Designing a minibinder against a Bacteroidales methyltransferase

An arginine on one of the target's helices, long, positively charged and rich in hydrogen-bond donors, marks the site we are studying. The target is methylated-DNA--[protein]-cysteine S-methyltransferase from Bacteroidales, a DNA repair protein, and the binder has 68 residues. Every structure and binding outcome here is computed, not measured.

Target: MSNQERQSRYKIIPITVDDEKNLTIRYDSFDSIYGHIFVAATDKGICYLGIGDEPEMLEELKKRFLNAVLVKQKNQMIKDAVTQVSNPNATTEITFHLKGTEFQLNVWDELLNTKVGETCSYMHIAEKIGRPKAVRAVASAIGQNPVTFLIPCHRIIRSDGTLGGYYWGLDIKKKILKHESTI

Starting binder: SLKEFYKKLKAEHMEELKKKIKDPDPIVDGEFLLSFAEENVGFSEDENSEDLEEDFEEIIKDILFMAR

Predicted starting complex, target first:
Amino acid sequence: MSNQERQSRYKIIPITVDDEKNLTIRYDSFDSIYGHIFVAATDKGICYLGIGDEPEMLEELKKRFLNAVLVKQKNQMIKDAVTQVSNPNATTEITFHLKGTEFQLNVWDELLNTKVGETCSYMHIAEKIGRPKAVRAVASAIGQNPVTFLIPCHRIIRSDGTLGGYYWGLDIKKKILKHESTI
Amino acid sequence: SLKEFYKKLKAEHMEELKKKIKDPDPIVDGEFLLSFAEENVGFSEDENSEDLEEDFEEIIKDILFMAR
């Protein structure tokens, strides 16, 4: 446990200020056992994943990327993301292109080290990134996760073992965790 | 009290945020970030501002970053 290594199939590229000036974001949607999934990618990687109907998720995406050109178009990166959502134990290589502070990016990067069927606490994540005095900031970053499911914020629970919150609703968090425990 | 400090901190930083945010929705709103932290970790009534300084510093950075 304490010596787990990051799986090499994940890569995070930060969205820079220069990137945002001319960002084209492609998106598509699909149904899953968790509900309707909306996936978006830049030319460099997956930048957003939400659970909800496409019009509502498109509004969320527009708010995150005010100047982006949004195009409904499936590409290989989106297809790979769909494969990984559908098969959590798949070894699909996923590149993320994420908008966030250095602190947020470090938190999301650490979430990628968790395993299917595993849970850990918000404090554990704070300790793993070397910020044990910033556990509340860690929780805030987890709640701002731009690519739900693939960056597995659902695996983080309170230290007392209760689920805590989930941006998409506790019923979905429970369903994901139950499914992960059986596979 | 921590509750009064929390309200004061929100007010001081909310004036800066209002100047930089054209559309202050829940995702970029400082109240969402602090509310999610409270829901999942909590703010102890025994904690003072020094115990929470690192938390607030990072949360404020996130808010200001989202406003750009």

That arginine is the target's R136. At the start, the binder surrounds it with A37 from its second helix, V41, G42, F43 and E47 from the following loop, and L52 and D55 from its third helix. Each round makes one or more swaps in the running best, initially this starting design.

How would you characterise the effect of G42H on binding? Prediction: unfavourable, binding suffers. The binder's loop glycine makes a backbone hydrogen bond to the target's R136. With histidine, the binder cannot be placed reliably, so there are no new contacts to read. The ring may be awkward to fit into this loop. We keep the starting design.

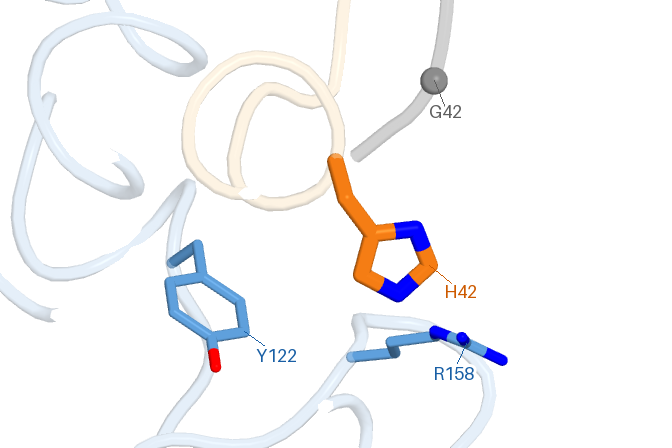
G42H laid onto the earlier pose near the target's Y122 and R158, with the old residue gray, the new one orange and target residues blue. Throughout, dashed lines are the polar contacts of just the one model drawn; the text follows the consensus of the predictions, so the two can differ.

Does L34F/G42D/D62Q bring about stronger binding than the running best? Prediction: yes, much stronger. In the binder, D42 retains the backbone bond to the target's R136 and adds a salt bridge to R158, though it lies near the like-charged D160. On the third helix, Q62 gives up the aspartate's contact with the target's T101, stays against Q104 and hydrogen-bonds to the backbone of A137. Position 34, on the second helix, makes no lasting target contact with either residue.

Elsewhere, the binder's F36 meets the target's Y166 and its D51 pairs with K133, while its E54 and I59 lose contacts. The added charge pairs plausibly help, but no single swap can take the credit. All three carry forward.

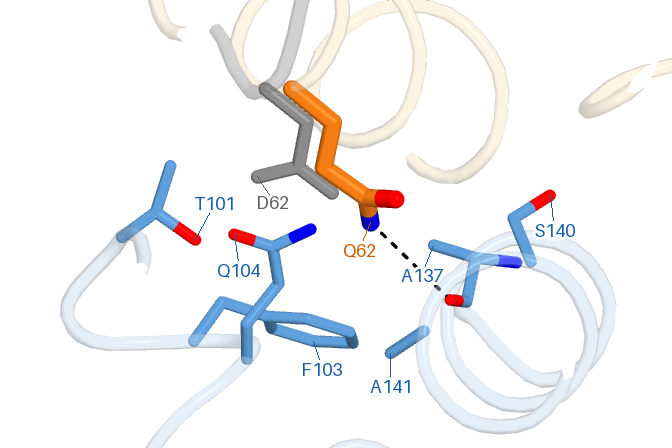
D62Q among the target's T101, Q104, A137 and A141.

Suppose you are deciding whether to order F65Y: does it bind better or worse than the running best? Prediction: neither, it is about the same. Near the end of the binder's third helix, both rings rest against the target's K99, G100 and T101. Neighbouring contacts shuffle, but the hydroxyl seems to add little. F65 stays.

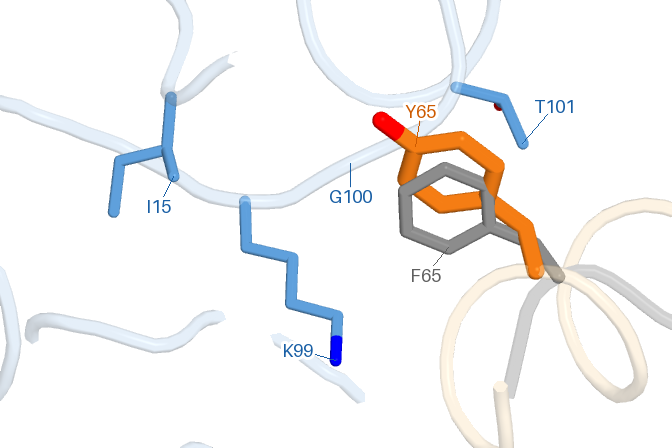
F65Y beside the target's K99, G100 and T101.

Does F32W give better affinity than the running best? Prediction: no, far poorer affinity. On the binder's second helix, tryptophan touches the target's G143 and Y167, just as phenylalanine does. A few contacts appear elsewhere, but the binder's D42 loses its backbone bond to the target's R136. The larger ring may push the loop out of position. The swap is dropped.

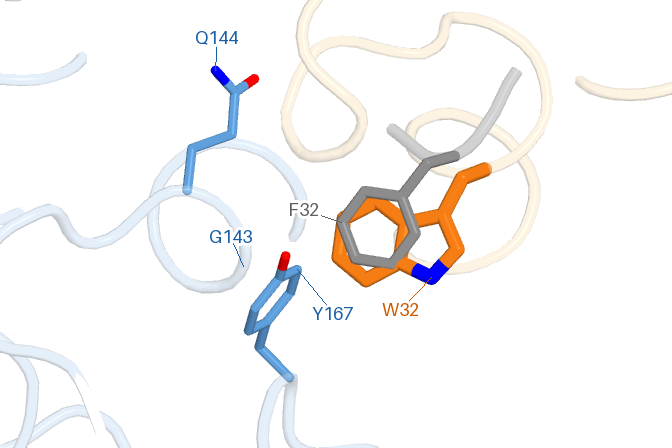
F32W near the target's G143, Q144 and Y167.

What does F43R do to binding? Prediction: binding suffers badly. In the running best, this binder loop phenylalanine only grazes the target's R136. Arginine makes no lasting target contact, and the backbone bond from the neighbouring D42 disappears. A positive charge beside R136 could be unwelcome, or the loop may need its ring. F43 remains.

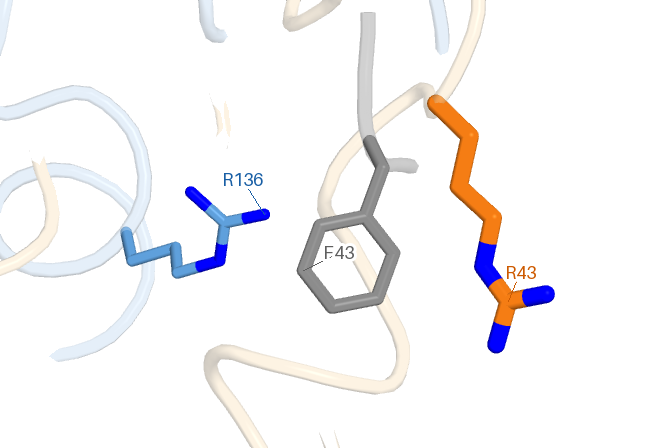
F43R and the target's R136.

Does F43I strengthen binding? Prediction: no, binding weakens greatly. Isoleucine also loses the light touch on the target's R136. The binder's D42 backbone bond and E47 salt bridge to that arginine go too, as does D51's packing against the target's K133. Since an uncharged replacement also fares poorly, the likelier lesson is that the aromatic ring supports the loop's shape. We keep F43.

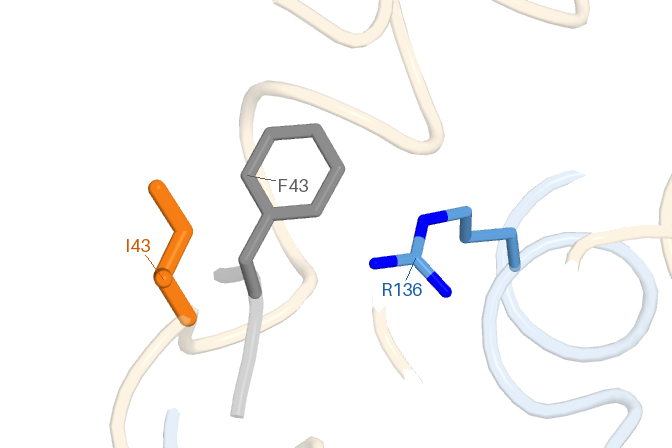
F43I and the target's R136.

Would an A37K variant bind better or worse? Prediction: much worse. The small alanine on the binder's second helix sits against the target's R136, and with lysine no dependable complex emerges. A long, positive side chain probably both crowds and repels the arginine. A37 stays.

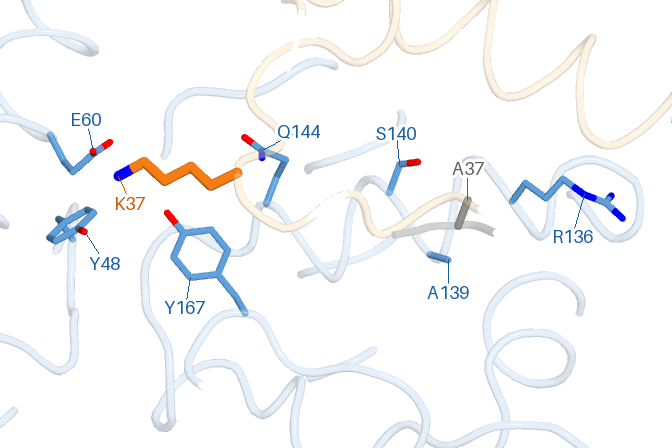
A37K laid onto the earlier pose, near the target's R136, A139 and S140.

Does F32A give the binder better affinity? Prediction: yes, better affinity. Alanine gives up the ring's contacts with the target's G143 and Y167, while the binder's Q62 gains packing and a hydrogen bond to the backbone of the target's A141. That bond also appears with F65Y and F32W, so it hardly explains the gain. The trend from tryptophan through phenylalanine to alanine suggests that less bulk lets the second helix settle. F32A joins the running best.

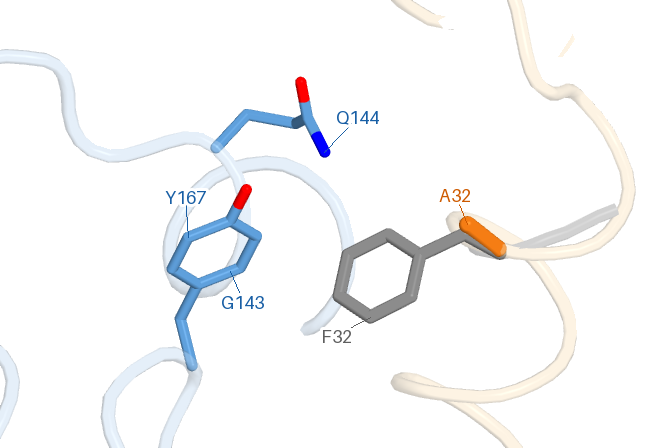
F32A near the target's G143, Q144 and Y167.

How does F65I affect binding? Prediction: binding is essentially unaltered. Isoleucine covers the same target residues as the ring, K99, G100 and T101. The binder's E58 trades its salt bridge with the target's R131 for a hydrogen bond to T101, and a little packing is added elsewhere. This patch apparently does not require an aromatic side chain. The running best is unchanged.

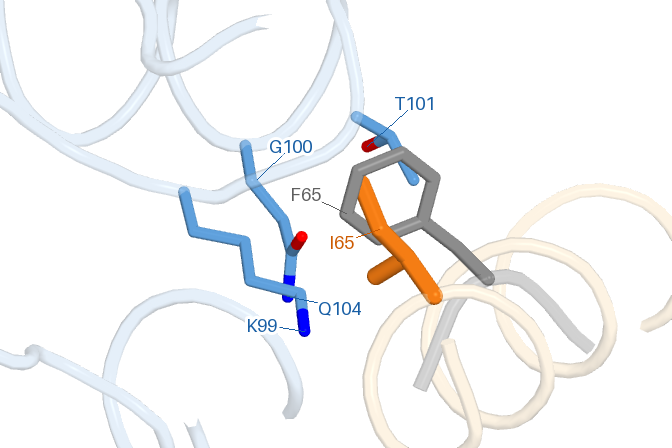
F65I beside the target's K99, G100, T101 and Q104.

Does V41W/D42Q/L52W bring about stronger binding? Prediction: no, far weaker binding. The binder's loop V41 lies against the target's V135 and R136, its third-helix L52 against R136, and its D42 pairs with R158. The variant has no trustworthy placement. Crowding by the tryptophans or loss of the negative charge could be responsible, and we cannot separate them. None is kept.

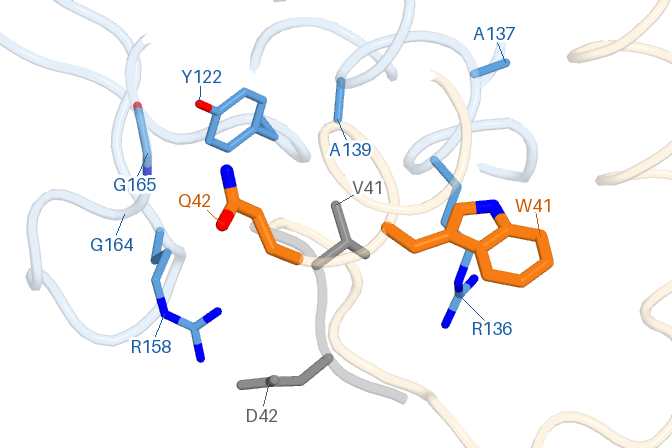
V41W and D42Q laid onto the earlier pose, near the target's Y122, R136 and R158.

If you order D42W/D51S/E54D, should you expect better or worse binding? Prediction: much worse. These binder acids form salt bridges with the target: D42 in the loop with R158, and D51 and E54 on the third helix with K133 and R131. The swaps remove two charges and shorten the third, and the modelled complex becomes uncertain. Poorer charge pairing is a reasonable guess, as is tryptophan's bulk. All are set aside.

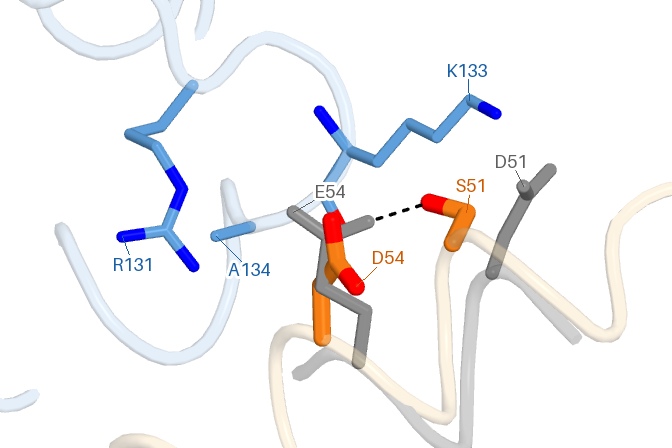
E54D and D51S near the target's R131, K133 and A134.

Does I27V improve affinity? Prediction: no, about equal affinity. Early in the binder's second helix, isoleucine just brushes the target's K63 and R64, and the shorter valine rests against K63. This looks like the rim of the interface, where one methyl group matters little. I27 stays.

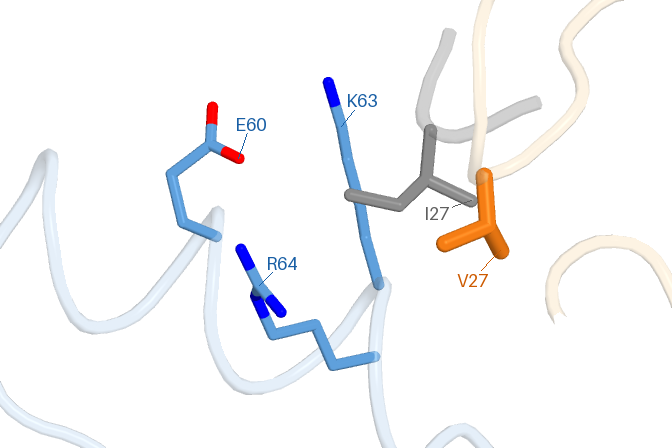
I27V near the target's E60, K63 and R64.

What is the effect of D51G/K61R/R68Y? Prediction: strongly unfavourable. The swaps remove the salt bridges from the binder's D51 to the target's K133 and from its terminal R68 to the target's E20. The binder's K61, on the third helix, only skims the target's T101. No reliable bound arrangement results. Lost charge pairs may contribute, and glycine may loosen the helix, but the blame cannot be assigned. We keep none.

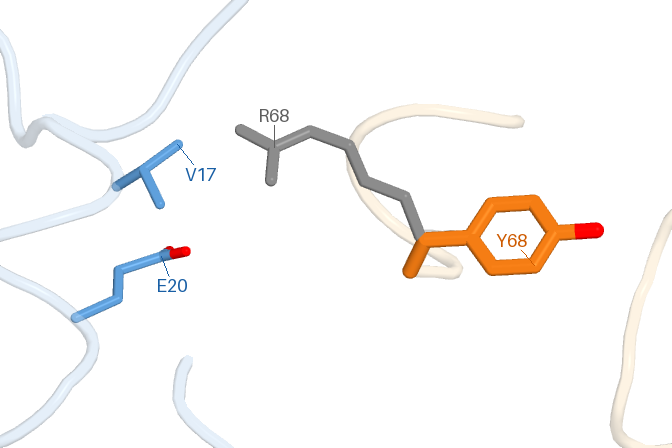
R68Y near the target's V17 and E20.

Does D55R make binding stronger? Prediction: no, it weakens sharply. From the binder's third helix, D55 hydrogen-bonds to the target's backbone at V135, R136 and A137, and forms a salt bridge with R136. Backbone NH groups at the start of a helix make a natural seat for a carboxylate. Arginine offers the opposite charge and hydrogen-bond donors instead of acceptors, which probably explains why the variant finds no convincing position. D55 remains.

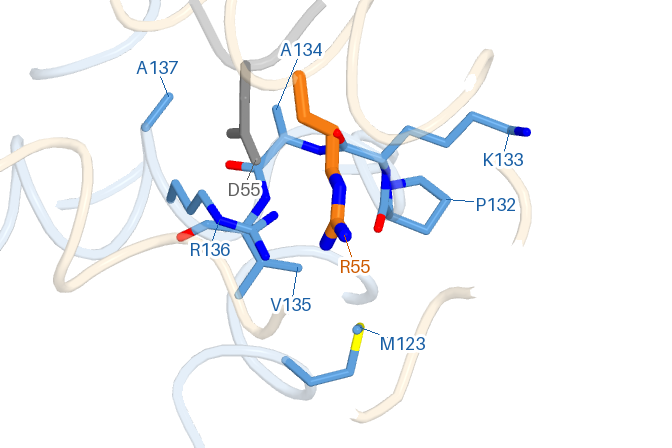
D55R laid onto the earlier pose, by the target's A134, V135, R136 and A137.

You are weighing an order for P26I: does it bind better or worse? Prediction: better, binding improves. Proline, near the start of the binder's second helix, scarcely reaches the target's K63, and isoleucine makes no lasting target contact. The binder's F43 now sits against the target's R136, while its Q62 lets go of A141. These contacts do not clearly explain the gain, which may arise within the binder's own fold. P26I carries forward.

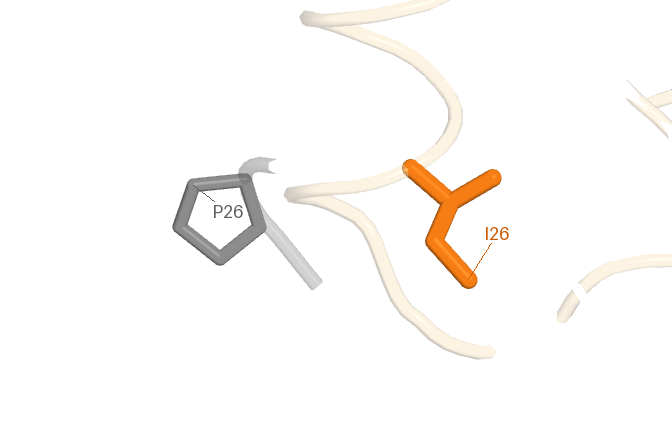
P26I, with the old binder laid onto the new pose and no target residue close enough to draw.

Does A32W/F56L/I60V give better affinity than the running best? Prediction: no, much poorer affinity. None of these binder positions, 32 on the second helix or 56 and 60 on the third, has a lasting target contact beforehand, yet the variant cannot be placed with confidence. The result agrees with F32W, although trimming the other two hydrophobic residues might also weaken the fold. The swaps are dropped.

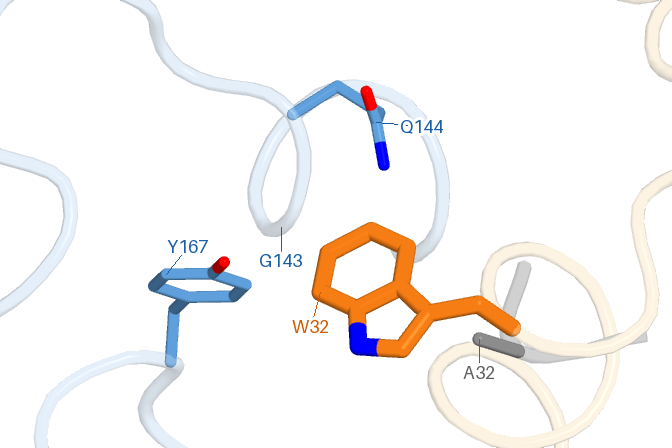
A32W near the target's G143, Q144 and Y167.

How would you characterise V41L/F43V/R68F? Prediction: binding suffers heavily. In the binder's loop, V41 touches the target's V135 and R136 and F43 touches R136, while the binder's R68 pairs with the target's E20. The variant yields no credible complex. Losing the ring at 43 fits the earlier single swaps there, but the other two may contribute. None carries forward.

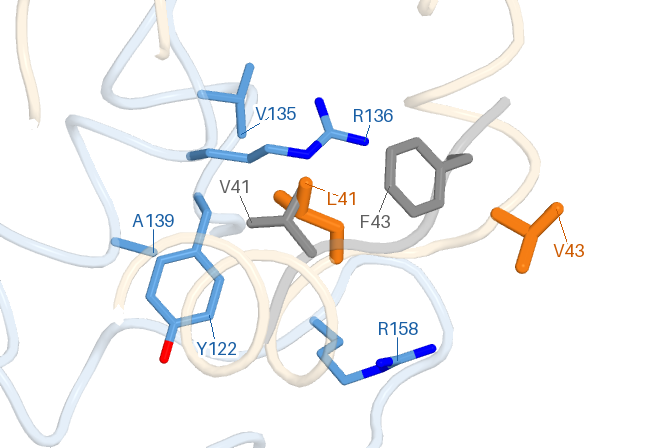
V41L and F43V near the target's V135, R136 and R158.

Does F65Y strengthen binding now that the running best carries A32 and I26? Prediction: no, binding roughly matches the running best. The binder's tyrosine keeps the contacts with the target's K99, G100 and T101 and adds a hydrogen bond to the backbone of G100. Such a bond may simply replace one to water. F65 stays.

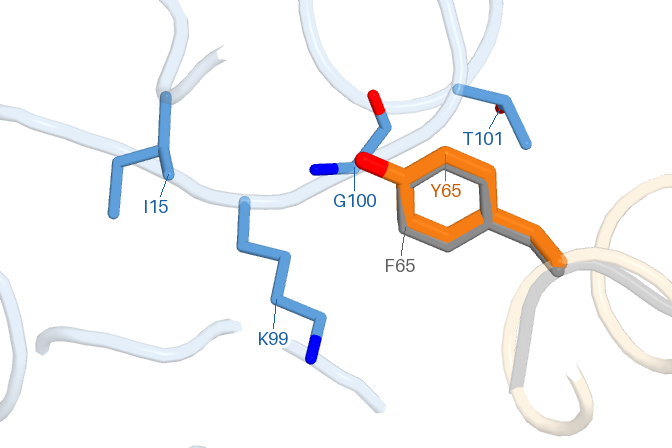
F65Y beside the target's I15, K99, G100 and T101.

The best design overall carries P26I/F32A/L34F/G42D/D62Q. It has a confidently modelled interface and is predicted to bind far better than the starting design.

Final binder: SLKEFYKKLKAEHMEELKKKIKDPDIIVDGEALFSFAEENVDFSEDENSEDLEEDFEEIIKQILFMAR

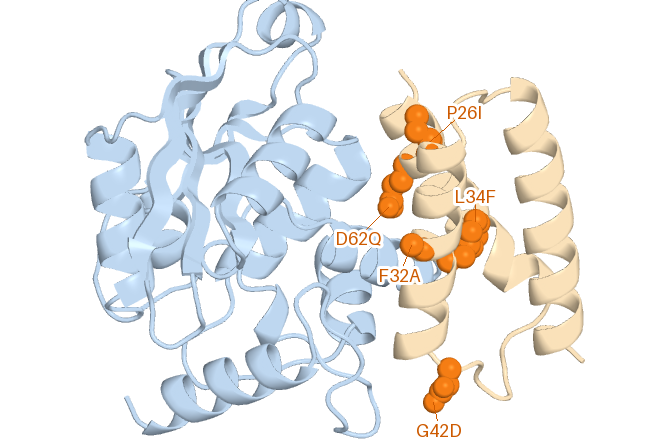
The whole final complex, with the target pale blue, the binder pale orange and side chains that differ from the start as orange spheres.

So what does this target want? The predictions favor a close collar around its R136: a small residue at binder position 37, phenylalanine at 43, and aspartate at 55 to meet both the arginine and the nearby backbone. The binder's V41, E47, L52 and I59 complete the collar, though none is tested alone. The best design also sets acids opposite the target's positive charges, with D42 facing R158, D51 facing K133, and E54 and E58 facing R131. Its Q62 bonds to the backbone of the target's A137 and its R68 pairs with E20. Support for these pairings comes from modelled contacts and combined swaps.

Away from the collar, the predictions favor alanine at binder position 32 and isoleucine at 26, accept isoleucine or valine at 27, and accept phenylalanine, tyrosine or isoleucine at 65. They argue against positive side chains beside the target's R136, bulky rings at binder positions 32 and 42, and removing the ring at 43.